Recognizing an exposed backbone edge on a GNAT acetyltransferase

An exposed stretch of backbone offers a binder hydrogen bonds, but water supplies these just as readily. To compete, the binder must align a strand with that edge and fit its side chains to the surrounding surface. Such a site, flanked by nonpolar patches and charged groups, occurs on a GNAT family N-acetyltransferase from Amycolatopsis.

The target sequence, possibly one domain of the protein, is: MVGQLGHPRPVTPLLLDESAAGELLTLQRAAFLVEARAHRNLELPPLMETLEQVRAALTDPECPVWGVRDAGRLVATVRLRVAGDVGEVVRLAVAPDRQGEGLGRALLLAAEAAAPAGVTRFRLCTGERSAGPLHLYAKLGYRETHRSPEADYQLVHLEKPRADGRAAIR

The starting design, a 78-residue minibinder, is: GPSYNLLFSKEIMELLESPEYEEKPPAFRKAFDEGRKKAAENPDKIYMVDYDYETKEVKLVEVTPEEAEEYIKNNSSQ

Predicted structure:
């Protein structure tokens, strides 16, 4: 059905556990260097996170972590950090050699669909110079709510209400 | 060993990525809530959230390690 020049074939997101921590940290650091260059900031939280903190996230039941593997390699990941009725999408990372293939979109859709039932809205933020991610989020229905200062640039905060699931699939 | 015991089927992802899909059915939420619970309680078993186009059902199924690995291998670009 879906033929990919590296894209249209559906992927099978996996709920990661603690044993993925090392490869997750490696992927995260590689992926977020693009963001670091765009904002001239090597102290982004994803680049400062330690292996112990990654393990804590992978064992936190309020923080589902999804990933995609290709030929045994973890090539994309995302976390949904749940607090009350809010799901915060964090650490969306795609391996540098696999960007532009729709993996980020697929994982974002998966994390939203699989969010715990009590989640009624999603939030995320990214730097103002992150044109690709901002375009992706807008296409998926995220809308800017505010900006906050960060270093010498601004973080753009976005929110999307969770669909109630009543409309028919067309 | 594999670092997972819950996954999406291809069918669920095809549905989520469909241009005609505007809202996620409530059944996804129930299946994934159950899936996370079962996966946590049964670390030696593997579960998949699946969609049957003929019956229009979203359901949680148990899969073998071999079935899961075959699904993951089919993620490969070729």
């Amino acid at each position: 059905m879906v033929g990919q020049l590296g894209h249209p074939r559906p992927v099978t997101p996996l709920l990661l556990d603690e044993s993925a921590a090392g490869e997750l940290l490696t992927l995260q650091r590689a992926a977020f260097l693009v963001e670091a260059r765009a904002h001239r900031n090597l102290e982004l939280p994803p680049l400062m996170e330690t292996l112990e903190q990654v393990r804590a996230a992978l064992t936190d039941p309020e923080c589902p972590v999804w990933g995609v593997r290709d030929a045994g390699r973890l090539v994309a990941t995302v976390r949904l950090r749940v607090a009350g009725d809010v799901g915060e999408v964090v650490r969306l990372a795609v391996a540098p050699d696999r960007q532009g293939e729709g993996l980020g979109r697929a994982l974002l859709l998966a994390a939203e669909a699989a969010a715990p039932a009590g989640v009624t809205r999603f939030r995320l933020c990214t730097g103002e110079r992150s044109a690709g991610p901002l375009h992706l989020y807008a296409k998926l229905g995220y809308r800017e709510t505010h900006r906050s200062p960060e270093a010498d640039y601004q973080l753009v905060h976005l929110e999307k209400p969770r669909a109630d699931g009543r409309a028919a699939i067309r | 060993g594999p670092s997972y015991n819950l996954l999406f089927s291809k069918e669920i992802m095809e549905l989520l990525e469909s241009p005609e899909y505007e809202e996620k059915p409530p059944a996804f939420r129930k299946a994934f809530d159950e899936g996370r619970k079962k996966a946590a309680e049964n670390p030696d078993k593997i579960y998949m959230v699946d969609y049957d186009y003929e019956t229009k059902e979203v359901k949680l199924v148990e899969v073998t390690p071999e079935e899961a690995e075959e699904y993951i291998k089919n993620n490969s670009s070729q």

Every structure and binding outcome described here comes from computation, not experiment.

In the starting model, binder residues Ser3, Leu6 and Phe8 pair backbone to backbone with the target's Asp17, Leu15 and Pro13, respectively. The binder's first two helices cover an adjacent surface that includes the target's Trp66, Ala110 and Ala114, and its third helix lies against Val11, Thr12 and Leu14. Each variant is made from the parent, the best design at that point, and compared with it.

The predicted affinity of the L6F, D33W variant comes out far behind the parent's. The binder's Leu6, on its first strand, had packed against the target's Leu15 and Trp66, while Asp33, in its second helix, had hydrogen-bonded to the backbone of the target's Ala117. The variant has no reliable docked arrangement. Either aromatic ring could crowd the interface, but their effects cannot be separated.

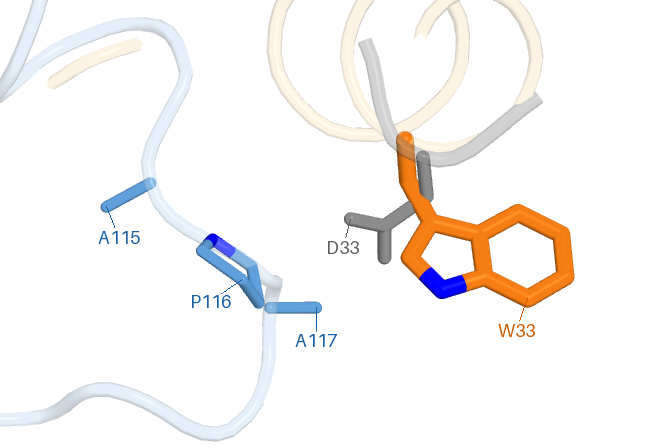
D33W, laid onto the parent's pose near Ala115, Pro116 and Ala117, with the old side chain gray, the new one orange and target residues blue. Throughout, dashed lines are the polar contacts of just the one model drawn; only those that persist from model to model count as bonds in the text.

Upon the mutation K10Y, the complex is predicted to form far less readily. The binder's Lys10, in the first helix, had rested on the target's Pro10, and with tyrosine no convincing pose emerges. Aromatic rings often stack well on proline, but this position may need the length and flexibility of lysine, or its charge.

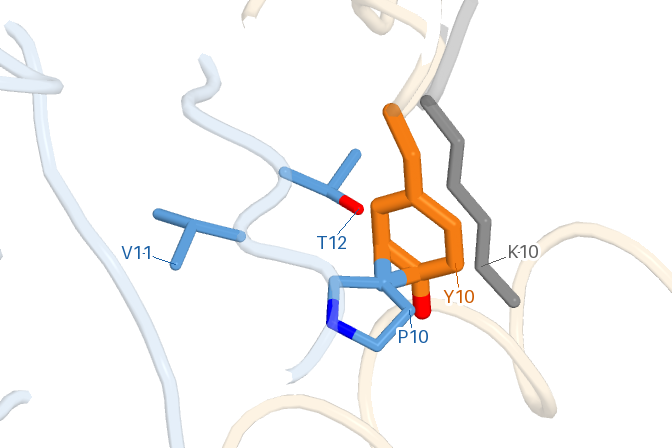
K10Y beside the target's Pro10, Val11 and Thr12.

The E17R variant is judged by computation to bind much worse than the parent. Glu17, in the binder's first helix, had formed a salt bridge with the target's Arg105. The variant cannot be placed with confidence, plausibly because reversing the charge turns that attraction into repulsion.

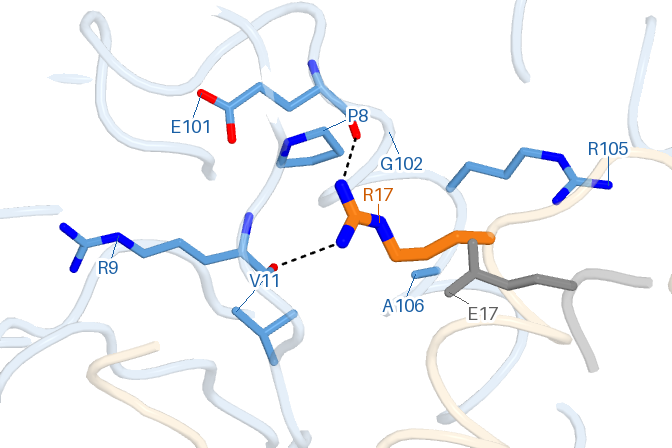
E17R among target residues including Arg9, Glu101, Arg105 and Ala106.

The S3T variant is expected to bind far less strongly. In the binder's N-terminal loop, Ser3 had paired with the backbone of the target's Asp17, packed against Ser19 and Ala20, and hydrogen-bonded to Arg69. Threonine only grazes Asp17, Ser19 and Arg69. Since the hydroxyl is retained, the added methyl group seems to be more than this spot can accommodate.

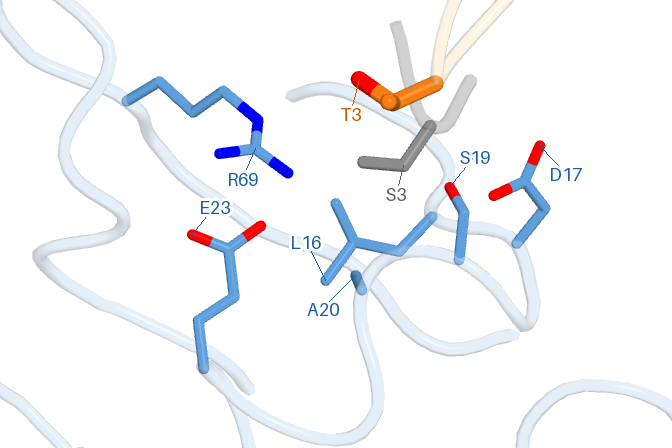
S3T near the target's Asp17, Ser19, Ala20 and Arg69.

Y4T is predicted to render the binder much less potent at binding the target. Tyr4, in the same binder loop, had lain against the target's Leu14, and the variant finds no dependable pose. A short, polar threonine presumably cannot cover the leucine as a broad ring does.

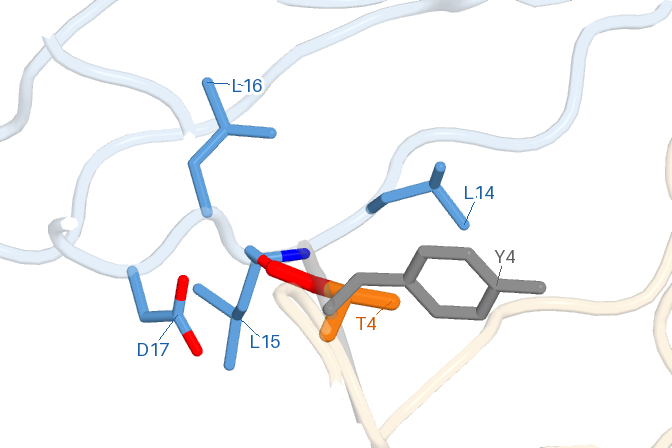
Y4T alongside the target's Leu14, Leu15, Leu16 and Asp17.

With S3N and I72D in place, computed binding falls steeply. Asparagine enlarges the binder's Ser3, which had fitted between the target's Asp17 and Arg69. Aspartate replaces Ile72 in the third helix, putting a charge where a hydrocarbon had met the target's Leu14. The model settles on no clear complex, and either mutation could be responsible.

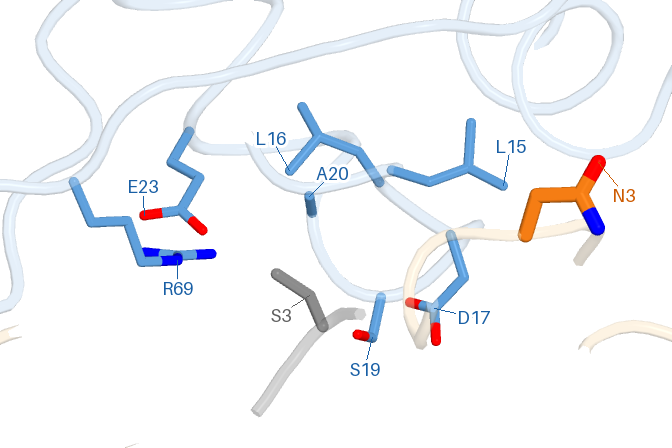
S3N, laid onto the parent's pose near the target's Asp17, Ser19, Ala20 and Arg69.

The modelled affinity of the P2N, N75W variant trails the parent's by a wide margin. The binder's Pro2 had only brushed the target's Asp17, whereas Asn75, in the third helix, had packed on Val11 and hydrogen-bonded to Thr12 and the backbone of Arg69. No trustworthy pose remains. Tryptophan cannot reproduce the bonding of a compact amide, which makes it the likelier cause, although it is not tested alone.

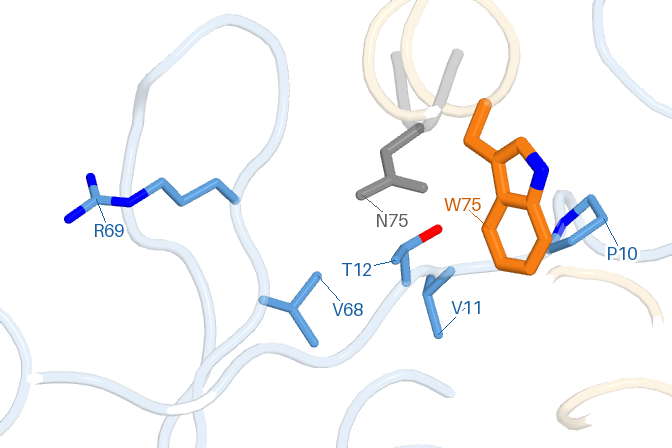
N75W near the target's Pro10, Val11, Thr12, Val68 and Arg69.

Upon Y71T, the complex is expected to form more readily. The binder's Tyr71, in the third helix, had packed against the target's Thr12, and threonine does the same. The contacts therefore do not explain the gain, though a smaller side chain may let the helix settle more comfortably. Y71T is carried forward in the new parent.

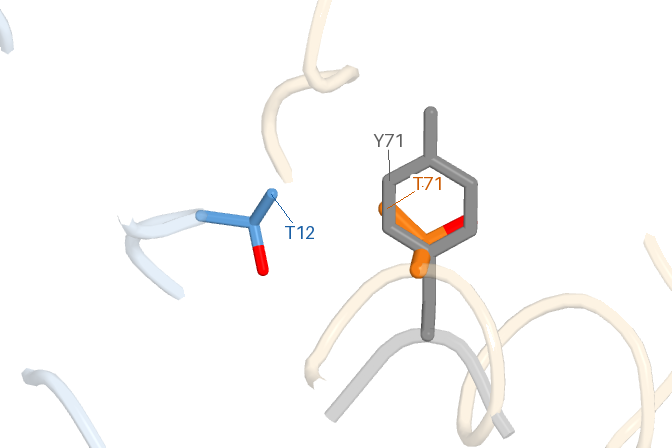
Y71T next to the target's Thr12.

Set against this parent, the S3R variant is judged far worse in predicted binding. The binder's Arg3 gains a salt bridge to the target's Glu23, but gives up serine's backbone pairing with Asp17 and its hydrogen bond to Arg69. It also brings a positive charge close to that arginine. Like the earlier substitutions here, it suggests that the position has little room for anything larger than serine.

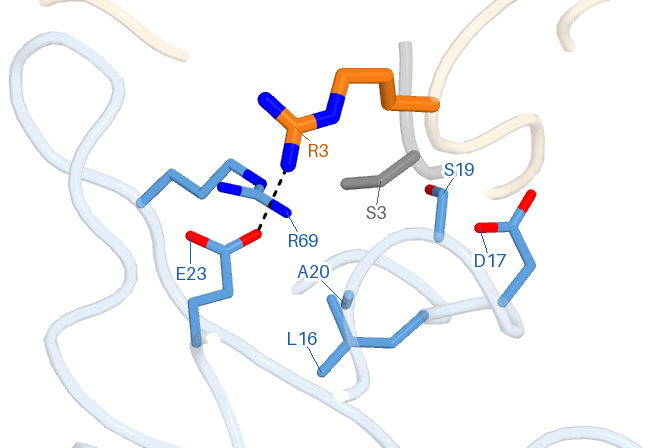
S3R among target residues including Asp17, Glu23 and Arg69.

The L6M variant is predicted to bind less strongly. Methionine keeps the binder strand's backbone bond and packing with the target's Leu15 but no longer reaches Trp66. Elsewhere, the binder's Ser3 gains contact with Ala20 and its Asn5 pairs with Leu15, while Phe8, Asp33 and Thr71 lose their respective contacts with the target's Ala114, Ala117 and Thr12. The shape of leucine may help seat the binder as a whole.

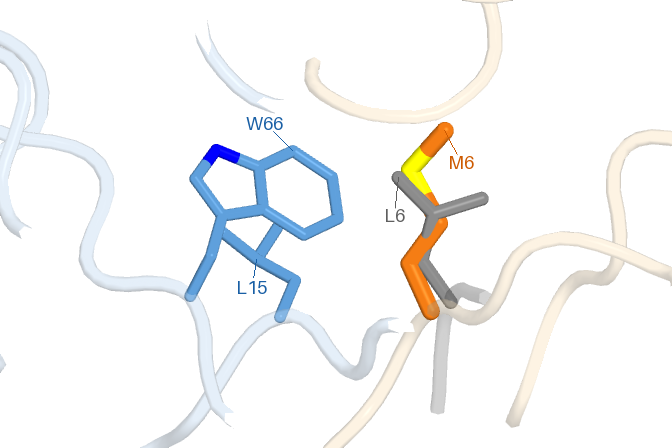
L6M with the target's Leu15 and Trp66.

Together, L7V and K73L leave the binder far less potent in the prediction. Valine, on the binder's first strand, still packs against the target's Leu14 as leucine did, and position 73 in the third helix makes no lasting target contact with either side chain. The binder's Phe32 exchanges the target's Trp66 for Ala113, and its Asn75 picks up Pro10. These shifts suggest altered seating that cannot be assigned to either mutation.

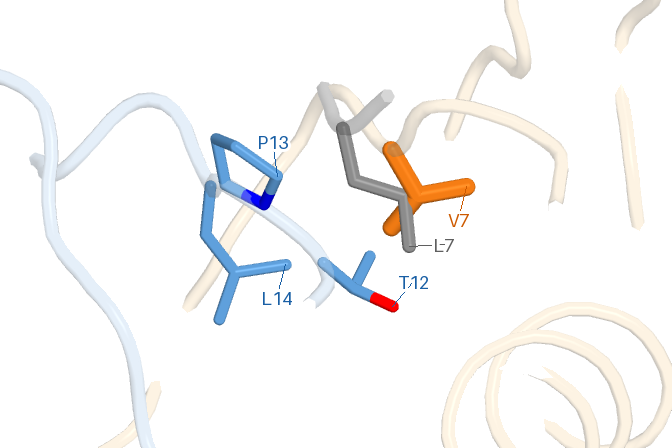
L7V beside the target's Thr12, Pro13 and Leu14.

With P2L and P26A in place, predicted binding drops sharply. Neither binder proline, one in the N-terminal loop and one in the second helix, had held a steady target contact in this parent. Leu2 merely skims the target's Asp17, and Ala26 stays clear. The binder's Glu17 and Phe28 gain packing on Leu109 and Ala114, respectively, but its strand loses ground, as Leu6 leaves Trp66 and Phe8 leaves Pro13 and Ala114. The effect appears to be indirect, perhaps through changed backbone preferences.

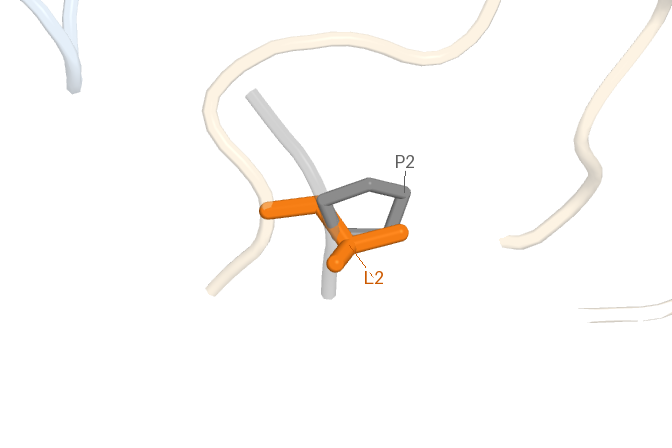
P2L, with no target residue near enough to be drawn.

The computed affinity of the P2G, F8L variant comes out ahead of the parent's. Where the binder's Pro2 had no steady contact, the backbone of Gly2 hydrogen-bonds to the target's Arg69. On the strand, Leu8 keeps the backbone pairing with Pro13 and the packing on Pro13, Trp66 and Ala110, though it falls short of Ala114. The binder's Tyr4 gains a backbone hydrogen bond to Asp17, Ser3 meets Ala20, and Glu17 meets Leu109. Its Leu6, Arg29 and Asp33 give up packing or bonding with the target's Trp66, Arg162 and Ala117, respectively. A freer loop and a smaller strand residue could each improve the fit, and the credit cannot be divided. Both mutations join Y71T in the new parent.

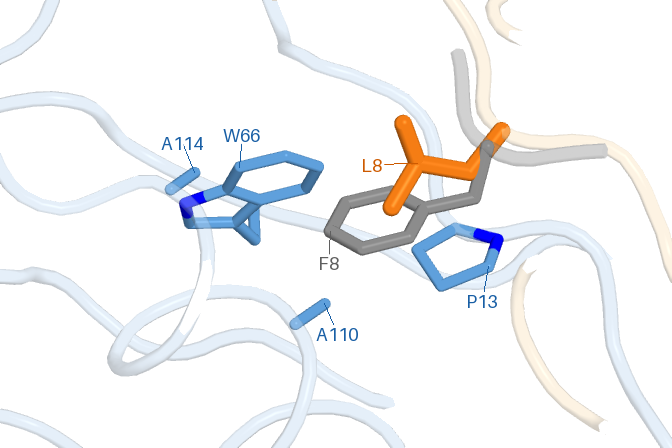
F8L among the target's Pro13, Trp66, Ala110 and Ala114.

Upon R36N, the modelled complex forms far less readily. In this parent, Arg36 extends from the binder's second helix to pack on the target's Leu15 and hydrogen-bond to the backbone of Pro61. The variant yields no credible pose, probably because asparagine is too short to provide both a nonpolar stem and a distant hydrogen-bond donor.

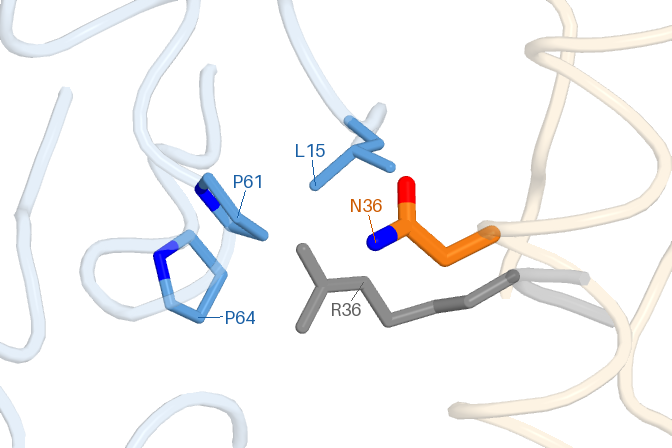
R36N near the target's Leu15, Pro61 and Pro64.

The N5T, L7I variant is rated much worse than the parent in computed binding. The binder's Asn5, just before the strand, had scarcely reached the target's Leu15, while Leu7 had packed on Leu14. Both replacements branch at the beta carbon, close to the pairing backbone. The variant's placement is too uncertain to reveal which matters more.

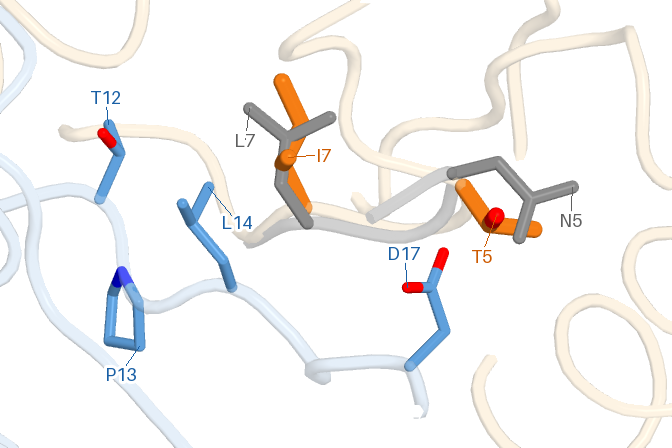
L7I and N5T, laid onto the parent's pose near the target's Thr12, Pro13, Leu14 and Asp17.

The L7I variant, with no accompanying mutation, is modelled as binding far less strongly. Isoleucine still packs on the target's Leu14, but the binder's Tyr4 loses its backbone hydrogen bond to Asp17. Moving a branch is thus enough to do harm without N5T, possibly by shifting the strand and the loop before it.

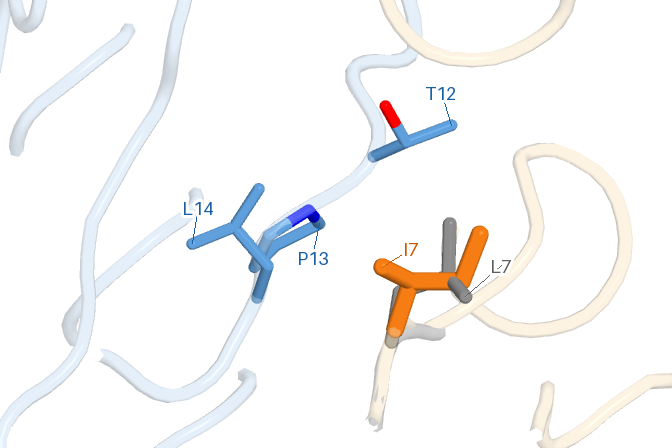
L7I beside the target's Thr12, Pro13 and Leu14.

K10A is expected to make the binder far less potent. Unlike the binder's Lys10, which packed on the target's Pro10, alanine makes only glancing contact with Pro10 and Thr12. The N-terminal loop also rearranges, trading Ser3's packing on the target's Ala20 and Tyr4's bond to Asp17 for contacts with Ser19 and Arg69, and the binder's Ile72 leaves Leu14. Since tyrosine also fares badly here, a long, flexible side chain seems to matter more than bulk alone.

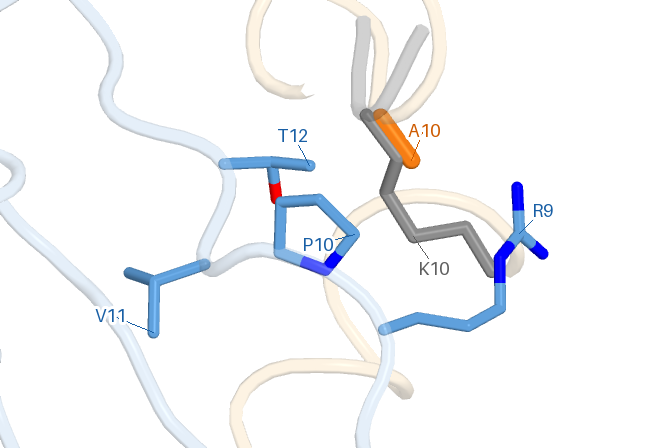
K10A near the target's Arg9, Pro10, Val11 and Thr12.

With L7A in place, predicted binding declines markedly. Alanine retains contact with the target's Leu14, yet the binder's Tyr4 again loses its backbone bond to Asp17. Every substitution of Leu7 preserves some packing wherever a pose is available, and every one fares poorly, which points to a need for leucine's particular size and shape.

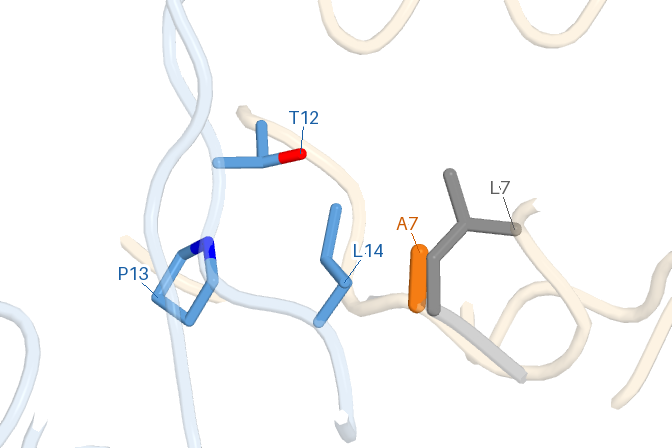
L7A beside the target's Thr12, Pro13 and Leu14.

The best design overall carries P2G, F8L and Y71T. It is predicted to bind far better than the starting design, and its interface is modelled with confidence.

Its sequence is: GGSYNLLLSKEIMELLESPEYEEKPPAFRKAFDEGRKKAAENPDKIYMVDYDYETKEVKLVEVTPEEAEETIKNNSSQ

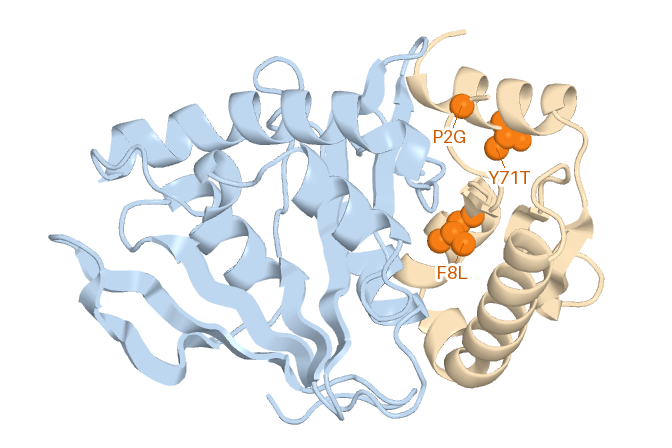
The final complex, with the target pale blue, the binder pale orange and the side chains that differ from the start shown as orange spheres.

The predictions favor a binder that follows the target's backbone from Pro13 to Asp17 with closely fitted side chains. On the binder, this means a small serine at position 3 beside the target's Arg69, a broad ring at 4 over Leu14, and leucines at 6 and 7 against Leu15 and Leu14. Leucine at 8 suits the patch formed by Pro13, Trp66 and Ala110, and glycine at 2 offers its backbone to Arg69, although these two are supported only as a pair.

From the binder's helices, the models favor a long lysine at 10 on the target's Pro10, an acid at 17 facing Arg105, a far-reaching arginine at 36 for Leu15 and Pro61, and threonine over tyrosine at 71 against Thr12. Less directly, they support a nonpolar residue at 72 by Leu14 and a compact amide at 75 by Thr12. They disfavor enlarging Ser3, placing positive charge near the target's Arg69 or Arg105, shortening the side chains at 4, 10 or 36, and exchanging Leu6 or Leu7 even for close chemical relatives.